Mutating a nanobody against a MarR family regulator

The target is a MarR family winged helix-turn-helix transcriptional regulator from Erwiniaceae.

Target sequence: MSNVINTESLILSHLTNHEGQTPGEIADAIGRTSGMVRRTLQTMTELGQVWRDEYTRYFTSIPDACKDLKFIEMSHKAYGYQDSGMWNCAADAWLKAFDCTKNPGLREKAINCRKACIAEANRRIPKPEPDPLLGRSYSR

Starting nanobody, numbered sequentially rather than by an antibody scheme: QVQLQESGGGLVQPGGSLRLSCAASGTSFSYYGMGWYRQAPGKERELVASINPNGRTLYAESVEGRFTISRDNVKNTLYLQMNSLKPEDTAMYYCRDSFYGSWGQGTQVTVSS

This is the structural model for those sequences.
Amino acid sequence: MSNVINTESLILSHLTNHEGQTPGEIADAIGRTSGMVRRTLQTMTELGQVWRDEYTRYFTSIPDACKDLKFIEMSHKAYGYQDSGMWNCAADAWLKAFDCTKNPGLREKAINCRKACIAEANRRIPKPEPDPLLGRSYSR
Amino acid sequence: QVQLQESGGGLVQPGGSLRLSCAASGTSFSYYGMGWYRQAPGKERELVASINPNGRTLYAESVEGRFTISRDNVKNTLYLQMNSLKPEDTAMYYCRDSFYGSWGQGTQVTVSS
């Protein structure tokens, strides 16, 4: 518990002064293992605390190159639905967010967040819809 | 976008308390992370406390047990309750959002006898 909490705090302190670093660079700087940092960054990304670009560099806010007003609007809607327990609505909002951006890092975030929402919905509703992102490229 | 305005800083004696406020305007910040940072002269900016959208809080080791971060989503305001202040807490304090990357202008906290 405290080691994981300390790692999140160290990541935020470090990145605030050194935006756009890879997990390896972060791990070296804060004295933690690469594995711990990668897992912590994944959780922090899902919670909206950090952001990832297409080169797997991490930021404490949405990167300037990724500023897309429509993506931002849809991600806010998605988080709002998640906060209300409306998992299917949240999954739909993440799909719309995916469709609003060409940035591969943001598209991957949308896919991962959508998958998490669908998994949560499946614990409550037994027949999930097929994921329409199957067969779509998120690198363009 | 979001605009941030800190307040509540000042001069206080060791052992005293202050409550910092950060008023946010623009969009609601309940959907993304917020945090308090501080910068003492000659030092890098460091995290003091953060609160994520789910209400989970995180504290720097140096302030744990003494400081409390909270938010009021209706007022769109972030707070930092600072108790048992020490001279080492002297710094400019800033709030920050983890979506737009906005910084407030800062509020000075000075702990001196």

All structures and outcomes here come from computation, and none has been measured.

1. The first design makes S98Y in CDR3, where serine lies against target Q49 and forms hydrogen bonds with target G48 and W51. In the presence of S98Y, predicted binding appears greatly diminished. The complex cannot be modelled reliably, perhaps because a ring does not fit the space serine occupies.

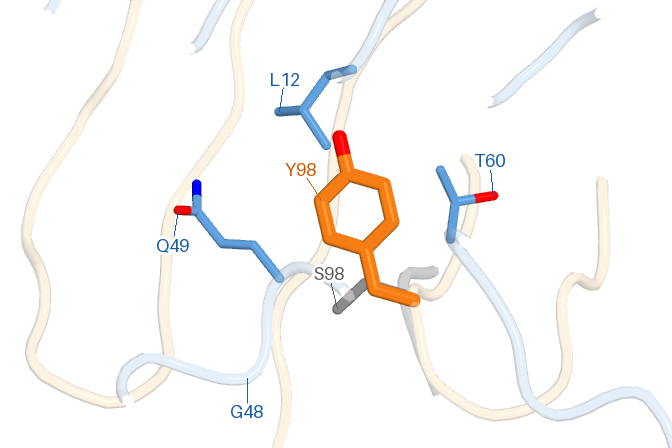
S98Y is shown near target G48, Q49 and T60, with the old side chain gray, the new one orange and target residues blue. In every panel, a dashed line is a polar contact in that particular model; the discussion ignores those that don't recur across predictions.

2. F99R replaces a CDR3 ring that rests on target W51 and I72, while its backbone pairs with that of target I62. Swapping in arginine is predicted to leave a weaker binder. The I62 and I72 contacts survive but the W51 contact does not, suggesting that a charged group is a poor substitute on this nonpolar surface.

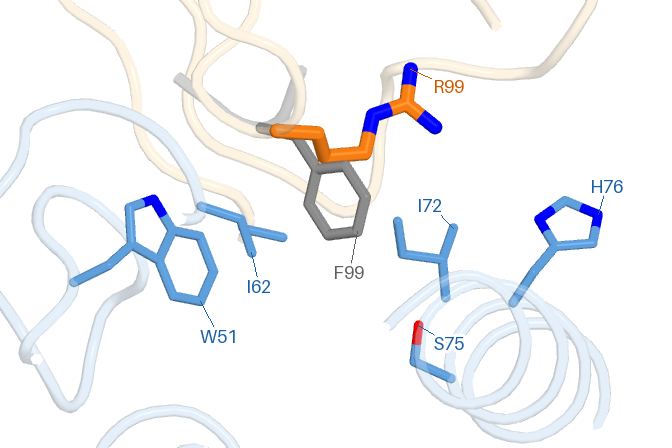
F99R is shown with target W51, I62 and I72.

3. L58H alters a CDR2 leucine that sits against target I5, E8 and S9. Modelled binding deteriorates. No dependable arrangement of the complex emerges, so a poor fit of the rigid ring is only a guess.

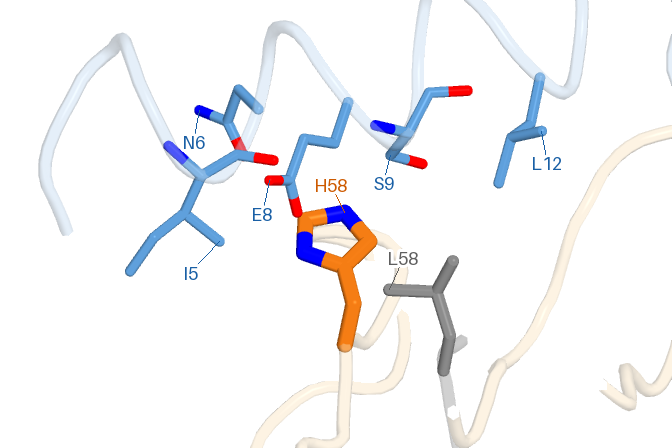
L58H is shown with target I5, E8 and S9.

4. S98K puts lysine in place of the serine that meets target G48, Q49 and W51. This design is predicted to bind far more loosely than the starting nanobody. Again the binder cannot be placed with confidence. Since a flexible cation fares like an aromatic ring, size is the likely problem.

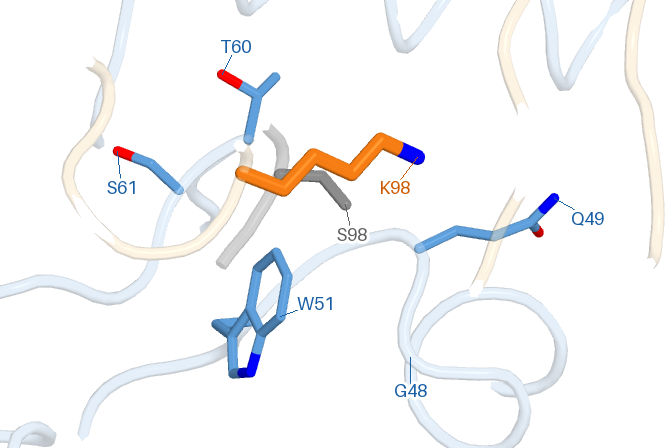
S98K is shown with target G48, Q49 and W51.

5. R56Y changes the CDR2 arginine that forms a salt bridge with target E8. If it is made, the nanobody is expected to bind about equally well. Tyrosine hydrogen-bonds to E8 and leans on target L47, which may offset the lost charge pair. The mutation is not kept.

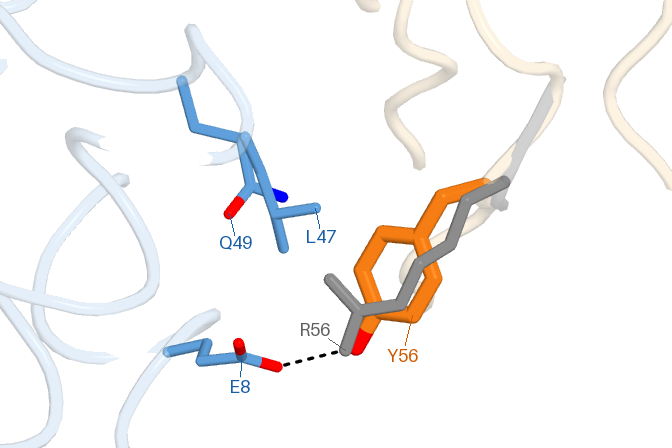
R56Y is shown with target E8, L47 and Q49, the old binder superimposed on the new pose.

6. L58N places an amide where leucine meets target I5, E8 and S9. Predicted affinity stands level with that of the starting nanobody, still the best design so far. Asparagine only grazes target N6, E8 and S9, so hydrophobic packing here seems dispensable.

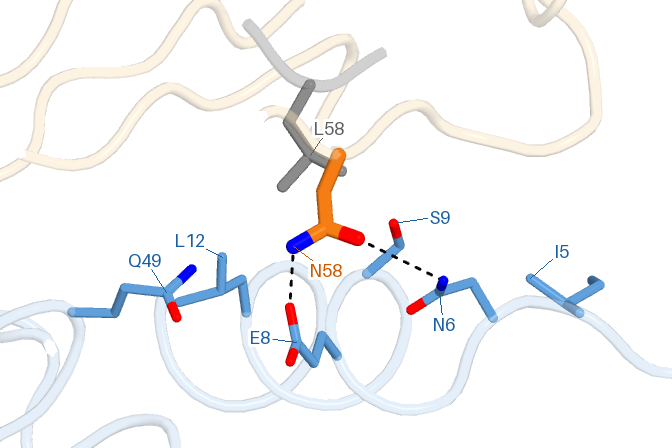
L58N is shown with target N6, E8 and S9.

7. L58I exchanges the same leucine, against target I5, E8 and S9, for its β-branched isomer. With this mutation, modelled binding appears enhanced, and L58I is carried forward. Isoleucine keeps the E8 and S9 contacts, and binder R56 gains a hydrogen bond to target Q49, although binder S98 loses its bond to target G48 and binder W103 leaves target T16. The new shape may seat CDR2 better, but the contacts do not clearly explain the gain.

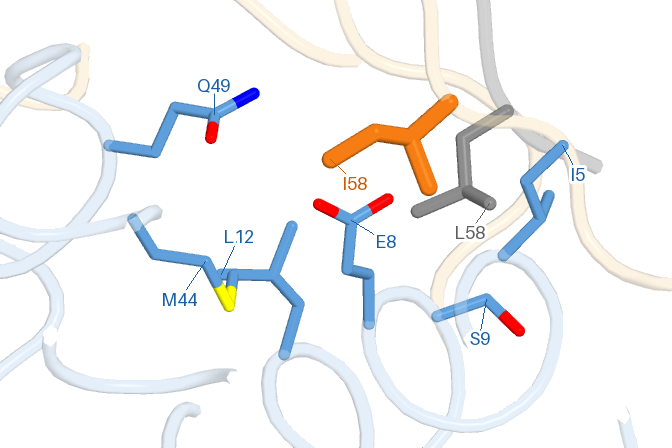
L58I is shown with target I5, E8, S9 and Q49.

8. F99W/G101L enlarges two CDR3 residues: F99 lies against target W51, I62 and I72, and G101 brushes target S61. The swap is predicted to leave a much weaker binder than the L58I design. The nanobody shifts, W99 reaches target K67, and the backbone pairing with I62 passes to binder S98, which loses its bond to W51. Added bulk probably displaces the loop, though neither mutation can be blamed alone.

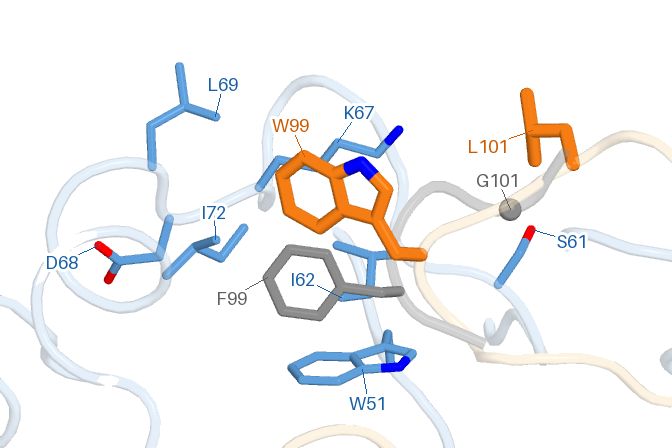
F99W/G101L is shown with target W51, S61, I62, K67 and I72.

9. S98T adds a methyl group to the serine, whose backbone hydrogen-bonds to target W51. Predicted binding remains comparable, and serine stays. Threonine preserves that bond, though binder R96 loses one to the backbone of target T60. Unlike tyrosine and lysine, it is apparently small enough to fit.

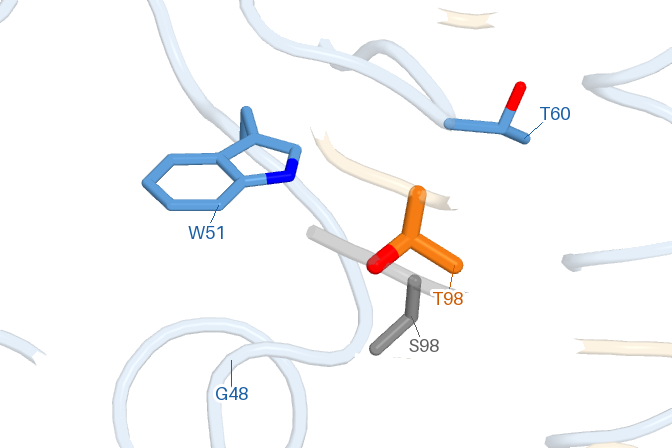
S98T is shown with target G48, W51 and T60.

10. S30R/N52A changes a CDR1 serine with no lasting target contact and a CDR2 asparagine that skims target L47 and Q49. This design is predicted to bind more tightly, and both mutations join L58I. R30 forms a salt bridge with target D83, A52 settles against Q49, and binder S98 regains its bond to target G48, while binder R56 lets go of target L47 and Q49. The new charge pair, the closer fit of a small residue, or both may be responsible.

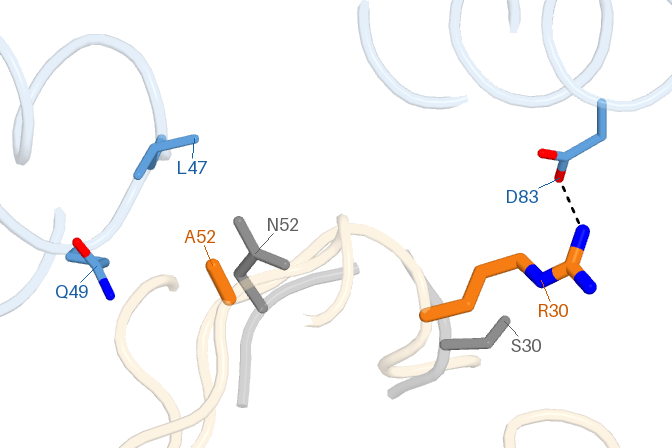
S30R/N52A is shown with target L47, Q49 and D83.

11. R96Q neutralizes a CDR3 arginine that forms a salt bridge with target E19 and hydrogen bonds with the side chain and backbone of target T60. With glutamine, the nanobody is expected to bind about as well, and arginine is retained. Q96 still hydrogen-bonds to T60, which suggests that the salt bridge is not essential.

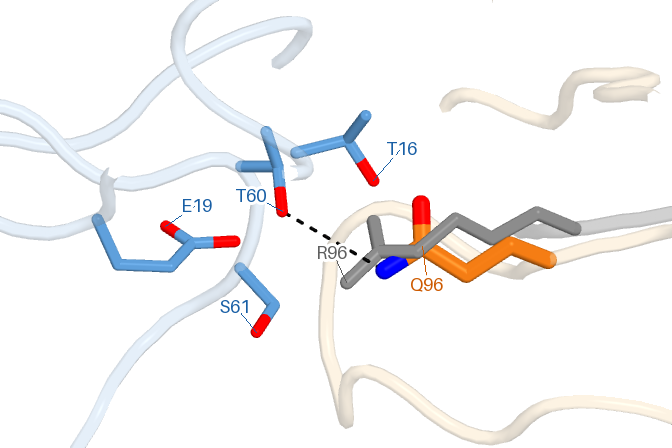
R96Q is shown with target E19 and T60.

12. Y31W enlarges a CDR1 ring that rests on target Y79 and hydrogen-bonds to target D83. Computed affinity stands level with that of the best design so far, so tyrosine stays. Tryptophan keeps those contacts and adds target Q82 and W87, but binder F99 parts from target I72, possibly cancelling any benefit.

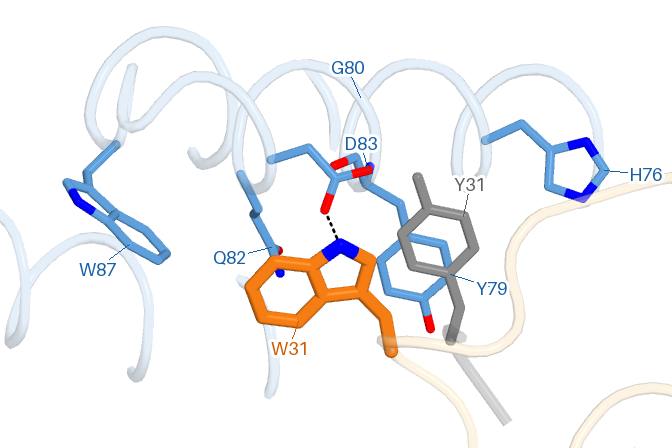
Y31W is shown with target Y79, Q82, D83 and W87.

13. R56K offers a different cation in the salt bridge with target E8. In its presence, predicted binding appears unaffected, and the mutation is not kept. Lysine maintains the bridge and touches target L47, so it seems to do much the same job as arginine.

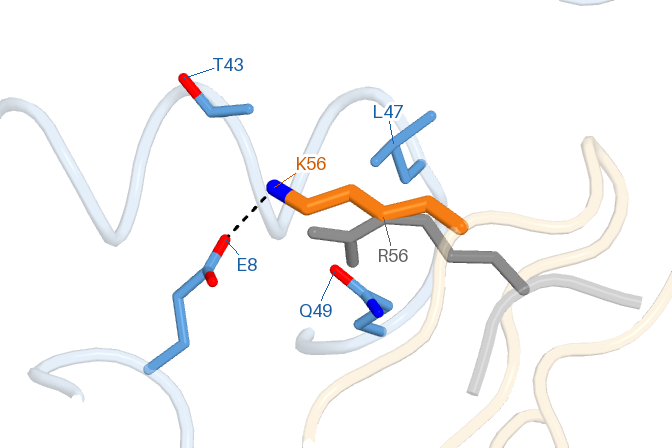
R56K is shown with target E8 and L47.

14. Y31F/R56T removes the hydroxyl from the ring that meets target Y79 and D83, along with the charge that pairs with target E8. Swapping these in is predicted to leave an equally good binder, and neither is adopted. F31 lies against target H76 and Y79, and T56 against target L47. The lost polar contacts may contribute little, or the new packing may compensate.

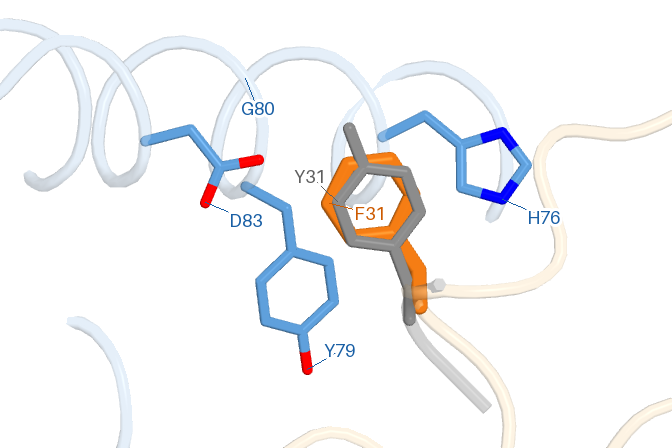
Y31F is shown with target H76, Y79 and D83.

15. Y100R replaces a CDR3 tyrosine in glancing contact with target S61, I72 and H76. Modelled binding remains comparable, and tyrosine stays. Arginine merely brushes S61, so this position probably contributes little in the present design.

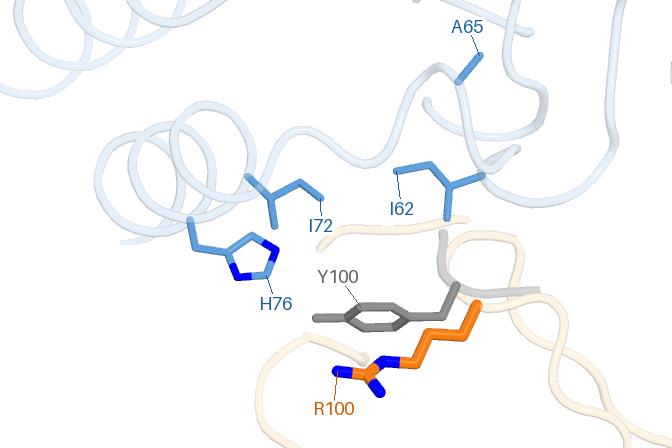
Y100R is shown with target I62, A65, I72 and H76.

16. I58F/R96L changes both the isoleucine against target E8 and S9 and the arginine that engages target E19 and T60. This design is predicted to bind far more loosely. F58 meets target E8 and Q49, L96 hardly reaches T60, and binder F99 loses target W51 and I72. Either mutation could be at fault: leucine lacks the hydrogen bond that glutamine preserves at 96, and the other ring tried at 58, histidine, also fares poorly.

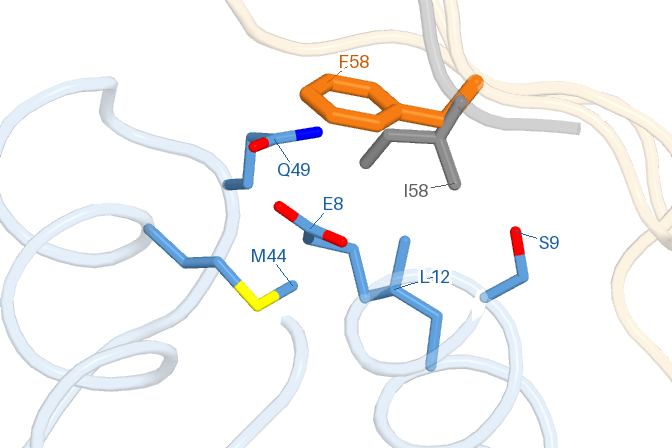
I58F is shown with target E8, S9 and Q49.

17. G33A adds a methyl group to a CDR1 glycine that just grazes target G48. If it is made, the nanobody is expected to bind better, and G33A is carried forward. A33 and binder I58 now rest on target Q49 in place of binder A52, and binder F99 gains target A65, although binder S98 again loses its bond to G48. The methyl group plausibly fills a small gap beside Q49.

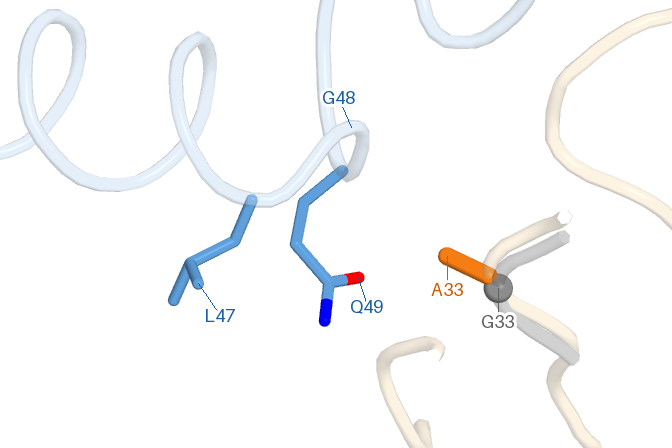
G33A is shown with target L47, G48 and Q49.

18. Y31I/Y59S replaces two tyrosines: Y31 lies on target Y79 and hydrogen-bonds to target D83, while Y59 in CDR2 scarcely meets target S9. Predicted affinity falls below that of the best design so far. I31 contacts target I72 and S75 instead, binder Y100 loses target C66 and I72, and S59 stays peripheral. Tryptophan and phenylalanine are tolerated at 31, so losing the ring is a plausible cause, but Y59S may contribute.

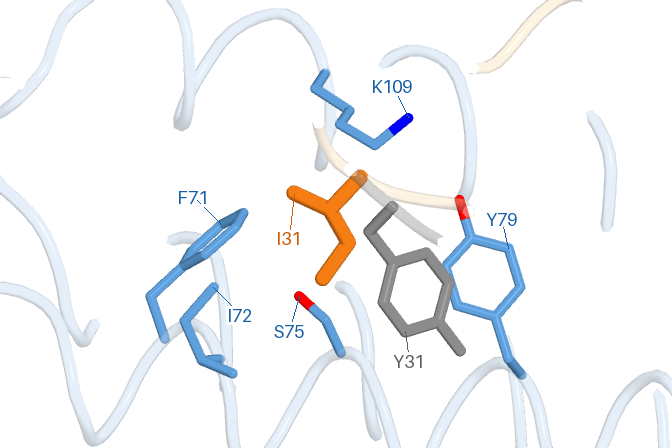
Y31I is shown with target I72, S75 and Y79, the old binder superimposed on the new pose.

The best design overall is design 17, which carries S30R/G33A/N52A/L58I. Its interface is modelled with confidence, and it is predicted to bind far better than the starting nanobody.

Final sequence: QVQLQESGGGLVQPGGSLRLSCAASGTSFRYYAMGWYRQAPGKERELVASIAPNGRTIYAESVEGRFTISRDNVKNTLYLQMNSLKPEDTAMYYCRDSFYGSWGQGTQVTVSS

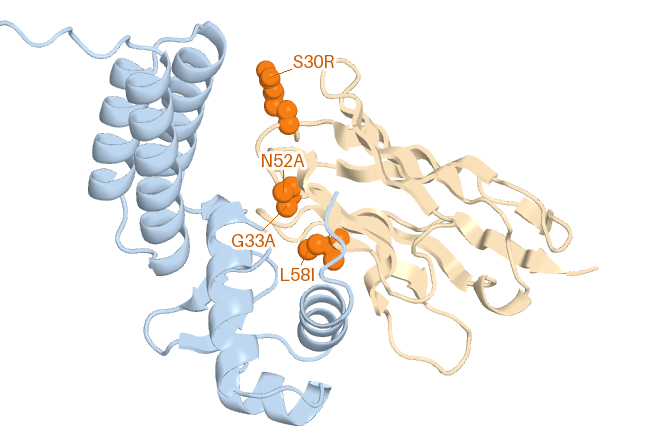
The final complex is shown with the target pale blue, the binder pale orange and the mutated side chains as orange spheres.

The predictions favor a binder whose CDR3 backbone lies close to target W51 and I62. That calls for a small residue at binder position 98, serine or threonine, and phenylalanine at 99, which in the final model rests on target I62, A65, L106 and K109. Binder position 96 suits a polar side chain that can hydrogen-bond to target T60, either arginine or glutamine. Binder framework residues Y37, E44, R45 and L47 line the target helix from S9 to N17, but their preferences are untested.

Around this core, the models favor compact nonpolar side chains near target Q49: alanine at binder position 33 and isoleucine at 58. They also favor arginine at 30, facing target D83, together with alanine at 52, a pair tested only jointly. Binder position 31 appears to prefer an aromatic ring against target Y79, whereas 56 accepts both cationic and neutral polar residues. The predictions argue against large side chains at 98, arginine at 99, added bulk at 99 and 101 together, and histidine at 58, as well as the combinations I58F/R96L and Y31I/Y59S.